Q: The target is RNA 2',3'-cyclic phosphodiesterase from Chitinophagaceae.

Target sequence: MYFIALLPTAEVGKEIIKIKQEFAEQYGPMYALKVLPHITLQVPFTADPALEKAFCDELTEFAKTQAPFEVSLKGFGTFPNKQNRVLFINVEKSETMSAMHRQLINFLRKEFGFSTMLARTGFTPHVTVAFKDLTDDQFNKSWPEYENKEYEATFKVNNLYFLRHNGKSWEVLQKCKLGGA

Starting minibinder: SEEAERLRREVIKHIDEAIEFSREETGDEQAIKILKKIKEAVENATPEELLRKAKRKKNGENPYAGFF

Here is the predicted structure of the unmutated complex.
Amino acid sequence: MYFIALLPTAEVGKEIIKIKQEFAEQYGPMYALKVLPHITLQVPFTADPALEKAFCDELTEFAKTQAPFEVSLKGFGTFPNKQNRVLFINVEKSETMSAMHRQLINFLRKEFGFSTMLARTGFTPHVTVAFKDLTDDQFNKSWPEYENKEYEATFKVNNLYFLRHNGKSWEVLQKCKLGGA
Amino acid sequence: SEEAERLRREVIKHIDEAIEFSREETGDEQAIKILKKIKEAVENATPEELLRKAKRKKNGENPYAGFF
């Protein structure tokens, strides 16, 4: 199982981990603590492991065509779907990030035959704070606080990350450096 | 055709694995929403559409990538 993501810097990553820890201590859900802070670009997909080198090589070439950019985090959000409650940090969607995402999806379509469905359904970047074991009761108790909670951070994106789940944990197969990074 | 229906079942299995993975390991609810839309499109595709998508491959072809 693979996916493609942006990762925050070490400093912002530590802040997000602390937010997750504080949420878990106060409200109970623990599952998000197992997951590194990230922003998903390409949703999880299966592929023949023999193609891993081709993915690494092609994503490295794609990354060279993209300039580094800033990501801004601002406040907290949720999705309206009551079946899978998620509380997350909002990512401000810039034109640069939207253009990079659109170009990545088109590149995957051209090089690997990927679907255009992701580009058509919209891009809502976010950083998960609580999911899976977040109950409706825990959400209803926490959301009035988090809806109005202030958090702001910025970080520079210098890489795309190609990730694989090895059956136990996530591993970075390729750190794809952006052009001029 | 039998080939198309075998392909449909196999592709749906991989999409369901990606949905479950997103639910269990990433917490990306937007990814789950997208993957469910992709699954619905595959469920409703004609045999001709399925076989056509499976044949549209380039460089290091992933037999399932055309459906994600």

A: All structures and binding outcomes here are computed predictions, not measurements.

Q: The first candidate makes the binder substitutions Phe21→His/Asp28→Ala/Leu35→Ile. Phe21 in helix 1 rests against target Met1, His165 and Trp170, loop residue Asp28 hydrogen-bonds to target Thr40 and His126, and Leu35 in helix 2 meets target Val43. What is the expected effect?

A: It is expected to diminish binding, so the starting design remains the reference. No reliable pose emerges. Losing a hydrophobic ring or the aspartate's hydrogen bonds could matter, but their effects cannot be separated.

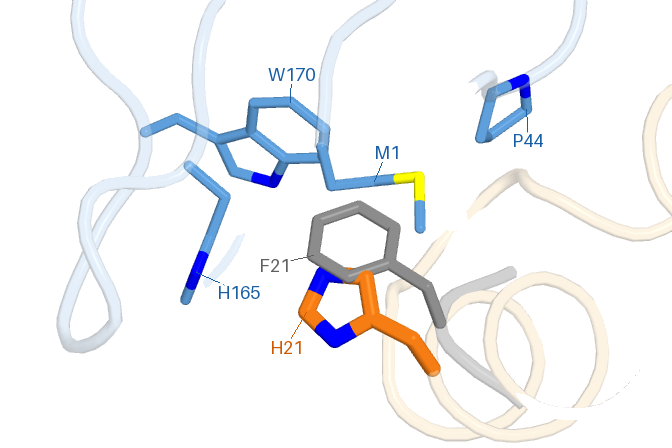
Phe21→His overlaid on the reference pose near target Met1, Pro44, His165 and Trp170, with the old side chain gray, the new one orange and target residues blue. Each close-up shows one of several predicted models, with close polar atoms joined by dashes; the description keeps to bonds found in a majority of the models.

Q: Binder Glu24 in helix 1 forms a salt bridge with target Lys132. Does the binder attach better after Glu24→Asp?

A: Yes, it is predicted to attach better, and this becomes the reference. Asp24 keeps the bridge, while binder Glu25 gains packing and a backbone hydrogen bond with target Trp170. The shorter acid may let this end of the helix settle closer.

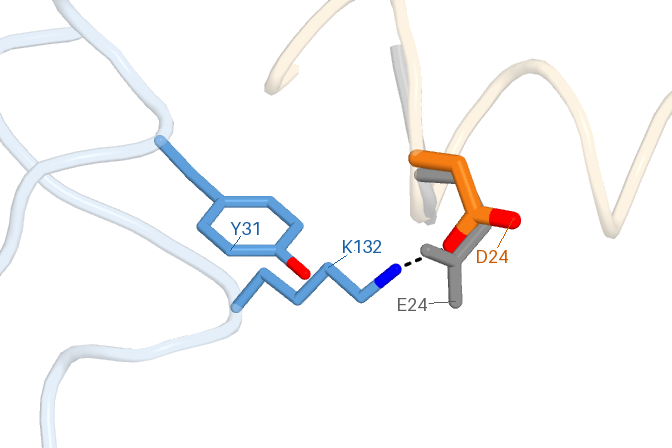
Glu24→Asp beside target Tyr31 and Lys132.

Q: Binder His14 in helix 1 touches and hydrogen-bonds to target Thr46. Any benefit from His14→Gln?

A: None; it is a predicted liability. Glutamine keeps both interactions, so the contacts do not explain the drop.

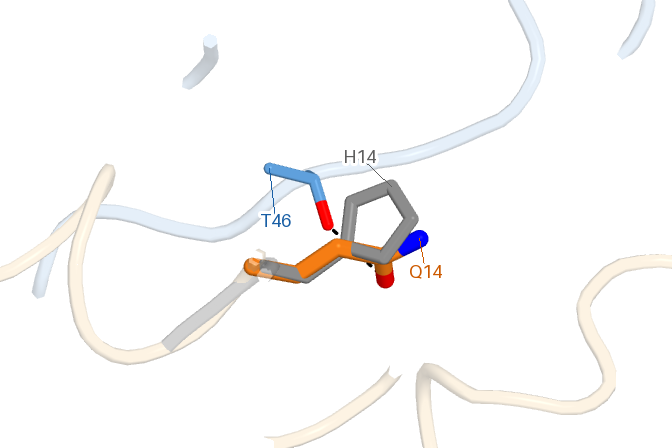
His14→Gln beside target Thr46.

Q: In the binder's loops, Asp28 hydrogen-bonds to target Thr40, Glu61 has no steady partner, and Asn62 touches target Asp48. Is Asp28→Asn/Glu61→Met/Asn62→Val likely to be harmful?

A: Yes, likely very harmful. The binder can no longer be placed with confidence. Removing two charges and a polar amide may unsettle the loops, though no single substitution can be blamed.

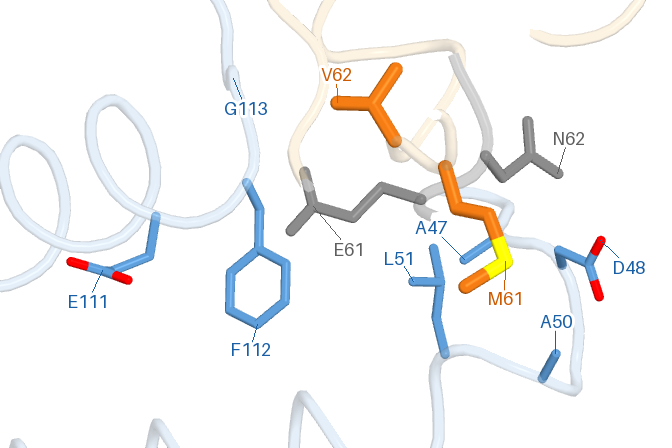
Glu61→Met/Asn62→Val near target Ala47, Asp48, Leu51 and Phe112.

Q: Binder Arg23 in helix 1 only grazes target Phe131 and Lys132. What is the verdict on Arg23→Val?

A: Unfavourable; predicted binding falls sharply, leaving no dependable pose. Such faint contacts hardly explain that. Valine, branched close to the backbone, may support the helix poorly.

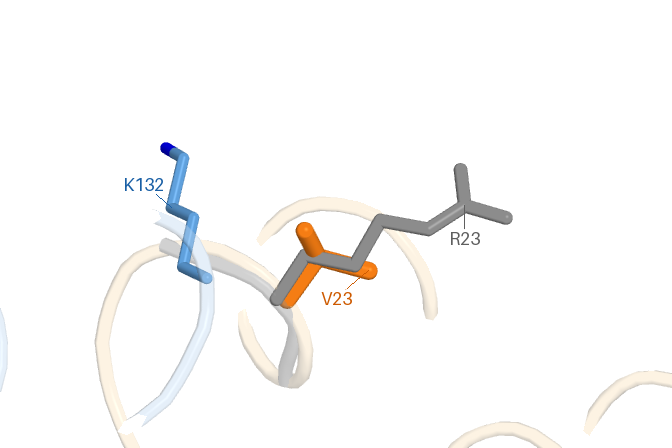
Arg23→Val beside target Lys132.

Q: In binder helix 2, Gln30 brushes target Phe79, Thr124 and His126, Leu35 meets target Val43, and Ile38 meets target Met117. What should Gln30→Met/Leu35→Gly/Ile38→Val do?

A: It is expected to diminish binding greatly, and the pose becomes uncertain. Glycine and valine offer less hydrophobic surface, and glycine may also loosen the helix.

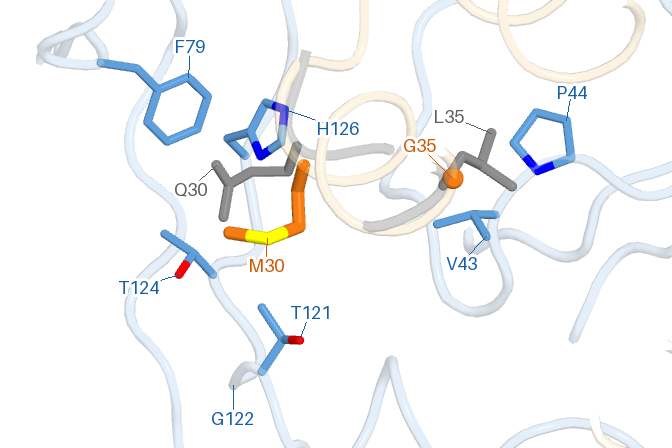
Gln30→Met/Leu35→Gly overlaid on the reference pose near target Val43, Phe79, Thr124 and His126.

Q: Binder Phe21 contacts target Met1, His165 and Trp170, loop residue Gly27 skims target Val86, Thr128 and Phe131, and Ile34 in helix 2 lies against target Val43, Leu118 and Thr121. Does Phe21→Ile/Gly27→Phe/Ile34→Trp improve attachment?

A: No, the modelled binder attaches less well. Phe27 reaches a broad target patch including Tyr31, Val35 and Phe131, but Ile21 loses target His165, and Trp34 trades target Thr121 for Met117. Binder Glu25 also loses its backbone hydrogen bond to target Trp170. The added bulk may disturb the existing fit.

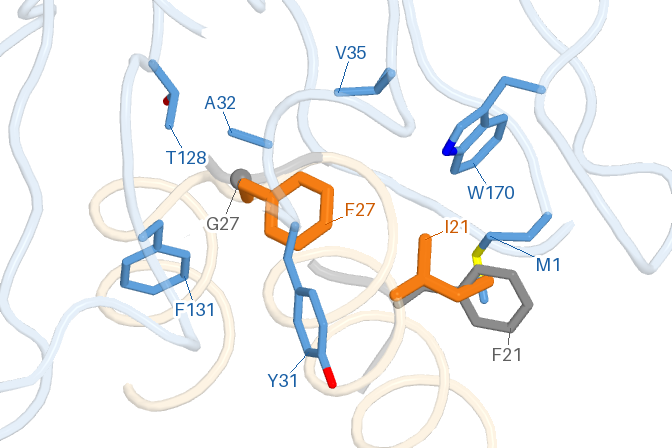
Gly27→Phe/Phe21→Ile among target Met1, Tyr31, Val35, Phe131 and Trp170.

Q: Binder Glu25 in helix 1 packs and hydrogen-bonds with target His165 and Trp170. Binder Arg23 grazes target Phe131 and Lys132, and Gly66 in helix 4 skims target Phe112 through Phe114. Any benefit from Arg23→Gln/Glu25→Tyr/Gly66→Gln?

A: None; it is a large predicted liability, with no trustworthy pose. Losing the glutamate's bond to target His165 is one possible cause, though Arg23 is again replaced too.

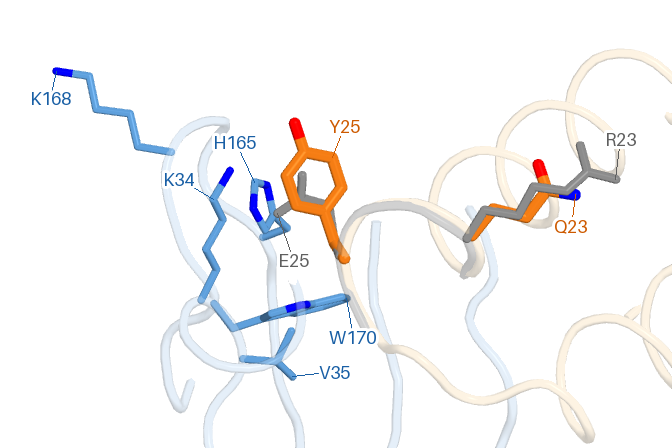
Glu25→Tyr/Arg23→Gln near target Lys34, His165, Lys168 and Trp170.

Q: Binder Glu29 in helix 2 sits against target Phe79 and Asn84. Is Glu29→Met likely to hurt?

A: No, it is likely beneficial and becomes the reference. Met29 contacts target Asn84, Val86 and Phe131. A flexible, nonpolar chain probably suits this largely hydrophobic patch better than a charge.

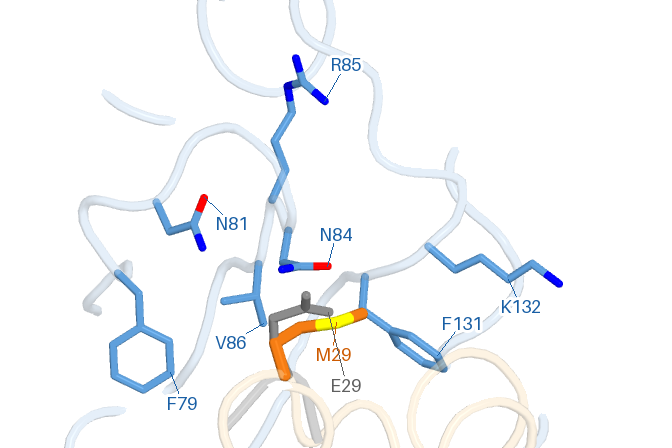
Glu29→Met among target Phe79, Asn84, Val86 and Phe131.

Q: Binder Thr26 in helix 1 touches target Phe3 and Trp170, Gln30 meets target Phe79, and Gly66 still skims target Phe112 through Phe114. What is the verdict on Thr26→Leu/Gln30→Ala/Gly66→Ala?

A: Favourable; predicted binding goes up, and all three enter the reference. Leu26 keeps both aromatic partners and adds target Pro44, while the alanines make only faint contact. Leucine may fill that hydrophobic site better, and alanine may steady the helices.

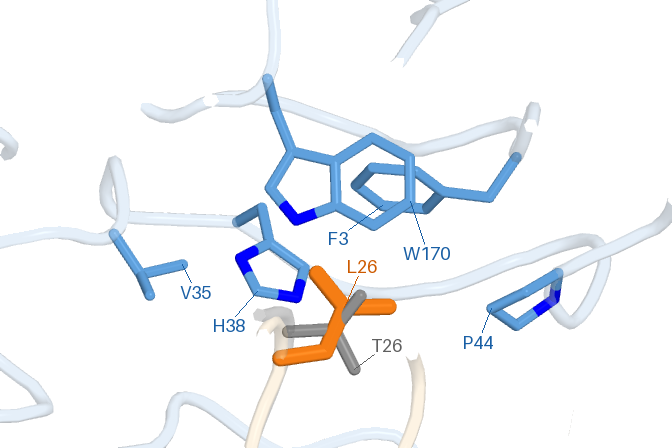
Thr26→Leu among target Phe3, Pro44 and Trp170.

Q: Binder Asp28 hydrogen-bonds to target Thr40, Lys37 in helix 2 brushes target Met117 and Thr121, and terminal Phe68 rests on target Phe45. What is expected of Asp28→Gly/Lys37→Arg/Phe68→Ile?

A: Much weaker binding is expected, with no clear placement. The loss of a hydrogen-bonding side chain and an aromatic pairing could both contribute.

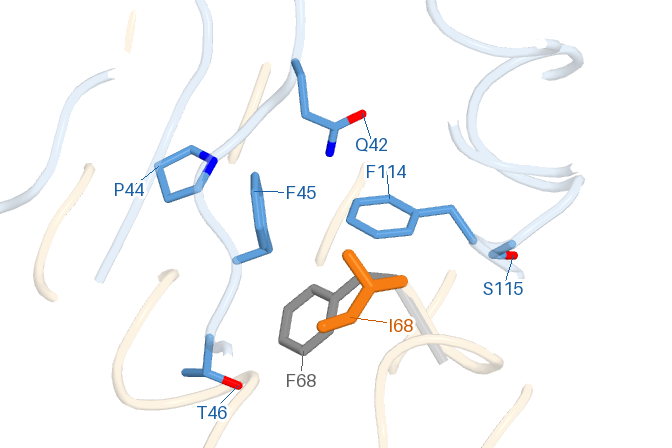
Phe68→Ile overlaid on the reference pose near target Phe45, Thr46, Phe114 and Ser115.

Q: Binder loop residue Asn59 touches target Phe112. Does the binder attach better after Asn59→Ser?

A: No, predicted attachment is about as before, so the reference stays. Ser59 merely grazes target Leu51, suggesting that the asparagine's contact is dispensable.

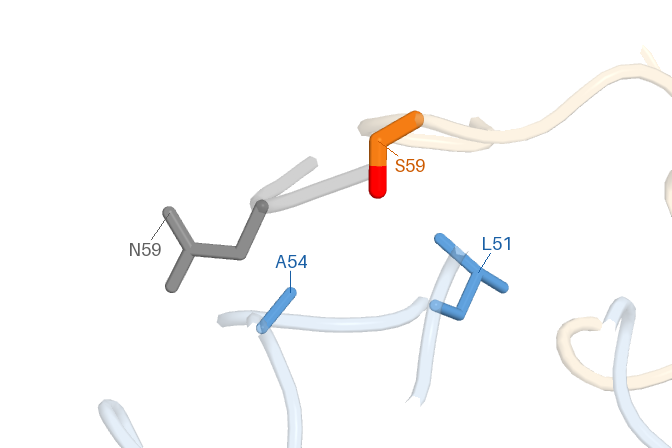
Asn59→Ser near target Leu51 and Ala54, with the reference overlaid on the candidate's pose.

Q: Binder Glu43 in helix 2 and loop residue Lys57 lack steady partners, while neighbouring Lys58 touches target Glu111. Any benefit from Glu43→Lys/Lys57→Leu/Lys58→Arg?

A: Yes, a predicted benefit, making this the reference. Leu57 and Arg58 both lie against target Phe112, and Arg58 forms a salt bridge with target Glu58. Binder Lys43 has no steady contact, so the loop pair is the likelier source, though neither is isolated.

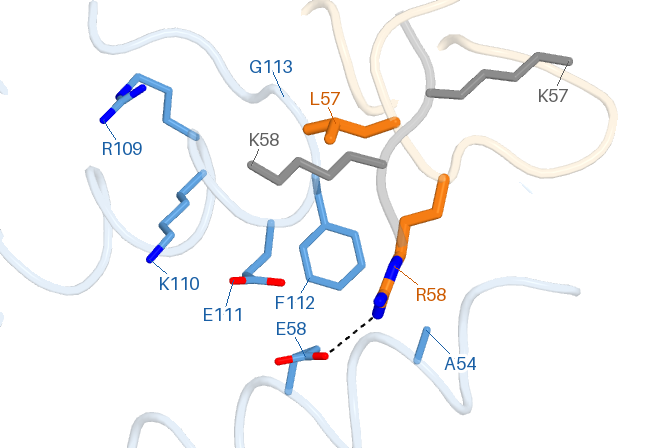
Lys58→Arg/Lys57→Leu near target Glu58, Glu111 and Phe112.

Q: Binder Lys33 in helix 2 just reaches target Thr121. Is Lys33→Val likely to be harmful?

A: Yes, likely harmful. Val33 has no steady partner, binder Arg58 loses target Phe112, and binder Glu61 and Asn62 lose backbone hydrogen bonds to target Asp48. Valine's poor fit in helices may shift the binder's seating.

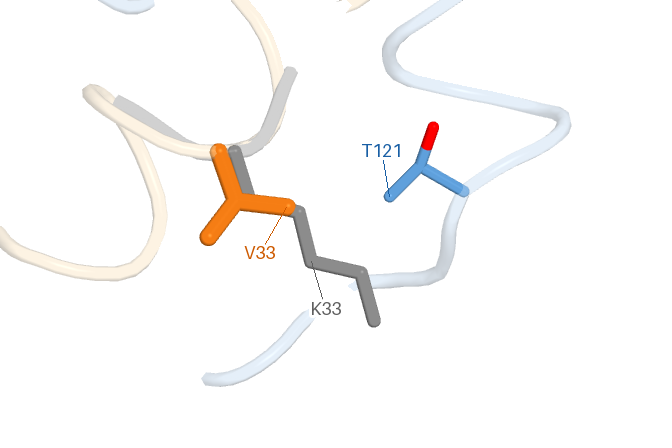
Lys33→Val beside target Thr121.

Q: Binder Leu26 contacts target Phe3, Pro44 and Trp170. Binder Leu57 and Arg58 share target Phe112, with Arg58 also bridging to target Glu58. What is the verdict on Leu26→Thr/Leu57→Lys/Arg58→Lys?

A: Unfavourable; computed binding goes down. Thr26 loses target Pro44 and Lys57 loses target Phe112, although Lys58 keeps that ring and bridges to target Glu58 and Glu111. The extra salt bridges apparently cannot replace the leucines' hydrophobic packing.

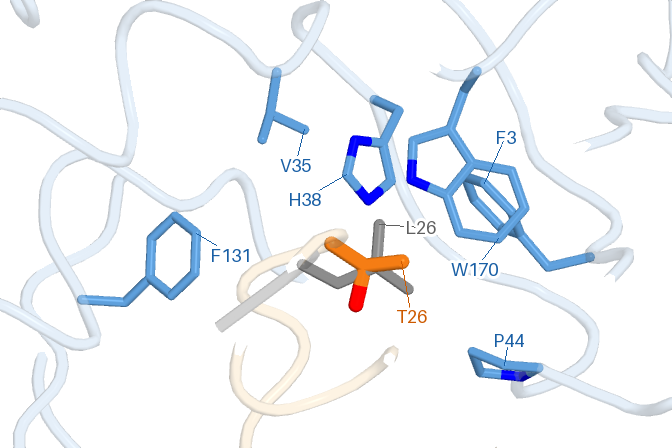
Leu26→Thr among target Phe3, Pro44 and Trp170.

Q: Binder Glu17 in helix 1 touches target Met1, Phe21 meets target Met1, His165 and Trp170, and Glu61 has a backbone hydrogen bond to target Asp48. What should Glu17→Ile/Phe21→Lys/Glu61→Ile do?

A: It is expected to diminish binding greatly. Ile17 keeps target Met1, and Ile61 reaches target Leu51, Phe55, Phe112 and Phe114. However, Lys21 loses target Trp170, and binder Ile34 loses target Val43 and Thr121. The new loop packing may come at the expense of the central interface.

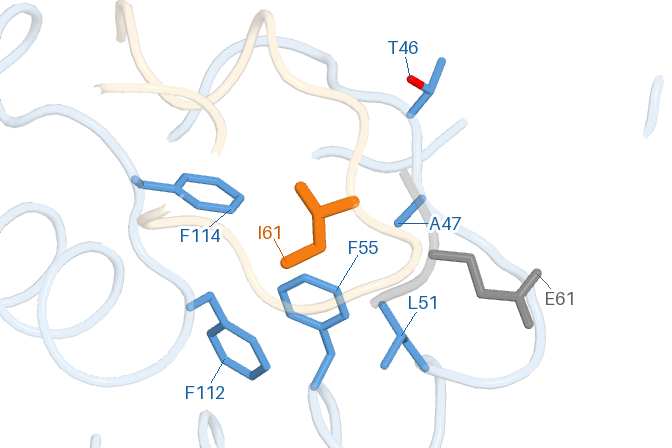
Glu61→Ile near target Leu51, Phe55, Phe112 and Phe114, with the reference overlaid on the candidate's pose.

Q: Binder Glu25 still packs and hydrogen-bonds with target His165 and Trp170. Does Glu25→Leu improve attachment?

A: No, the binder is predicted to attach less well. Leu25 still touches target His165 and keeps the backbone bond to target Trp170, but loses the hydrogen bond to the histidine and the packing against the tryptophan. The site seems to reward glutamate's polar tip.

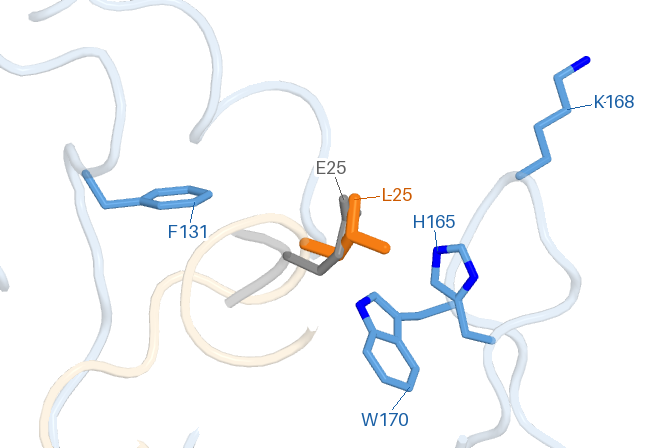
Glu25→Leu near target His165, Lys168 and Trp170.

Q: Binder Ile38 in helix 2 leans on target Met117. Any benefit from Ile38→Ala?

A: None; it is a predicted liability. Ala38 makes no steady contact, probably because a methyl group is too short to reach the methionine.

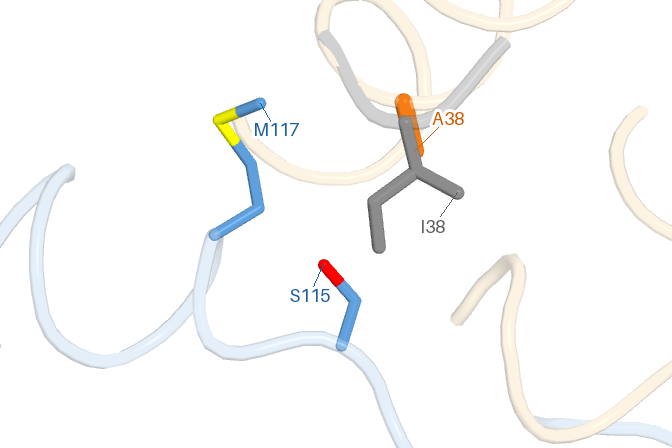
Ile38→Ala beside target Ser115 and Met117.

Q: Which design is best overall?

A: The reference carrying Glu24→Asp/Thr26→Leu/Glu29→Met/Gln30→Ala/Glu43→Lys/Lys57→Leu/Lys58→Arg/Gly66→Ala. It is predicted to bind far better than the start, with a confidently modelled interface.

Final sequence: SEEAERLRREVIKHIDEAIEFSRDELGDMAAIKILKKIKEAVKNATPEELLRKAKRLRNGENPYAAFF

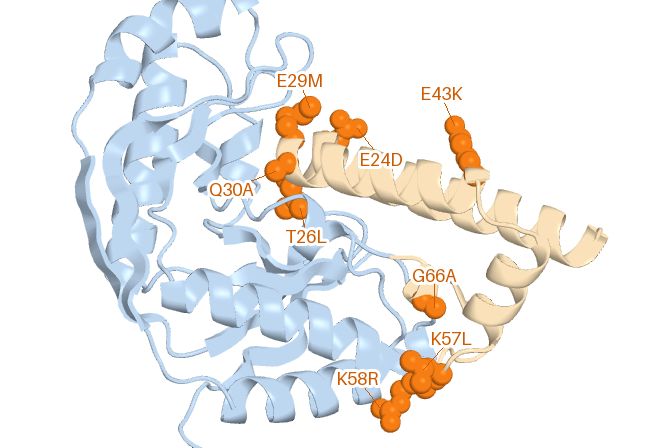
The final complex, with the target pale blue, the binder pale orange and side chains that differ from the start as orange spheres.

Q: What does this target want from a binder?

A: The predictions favour well-fitted hydrophobic side chains. From binder helix 1, Phe21 and Leu26 cover the target patch formed by Met1, Phe3, Pro44 and Trp170. From helix 2, Met29 lies by target Phe79, while Ile34, Leu35 and Ile38 cover target Val43, Met117 and Leu118. Farther along, binder Leu57 meets target Phe112, and binder Phe68 meets target Phe45.

They also favour specific polar partners: binder His14 with target Thr46, a short acid at position 24 near target Lys132, binder Glu25 with target His165, binder Asp28 with target Thr40, and binder Arg58 with target Glu58. Support for binder positions 21, 26, 28, 34, 35, 57, 58 and 68 comes only from combined substitutions, so it is less certain.

The predictions disfavour valine at helical positions 23 and 33, trimming Ile38, and replacing Glu25 with a hydrophobic residue. Added bulk that gains new contacts while displacing established ones also fares poorly.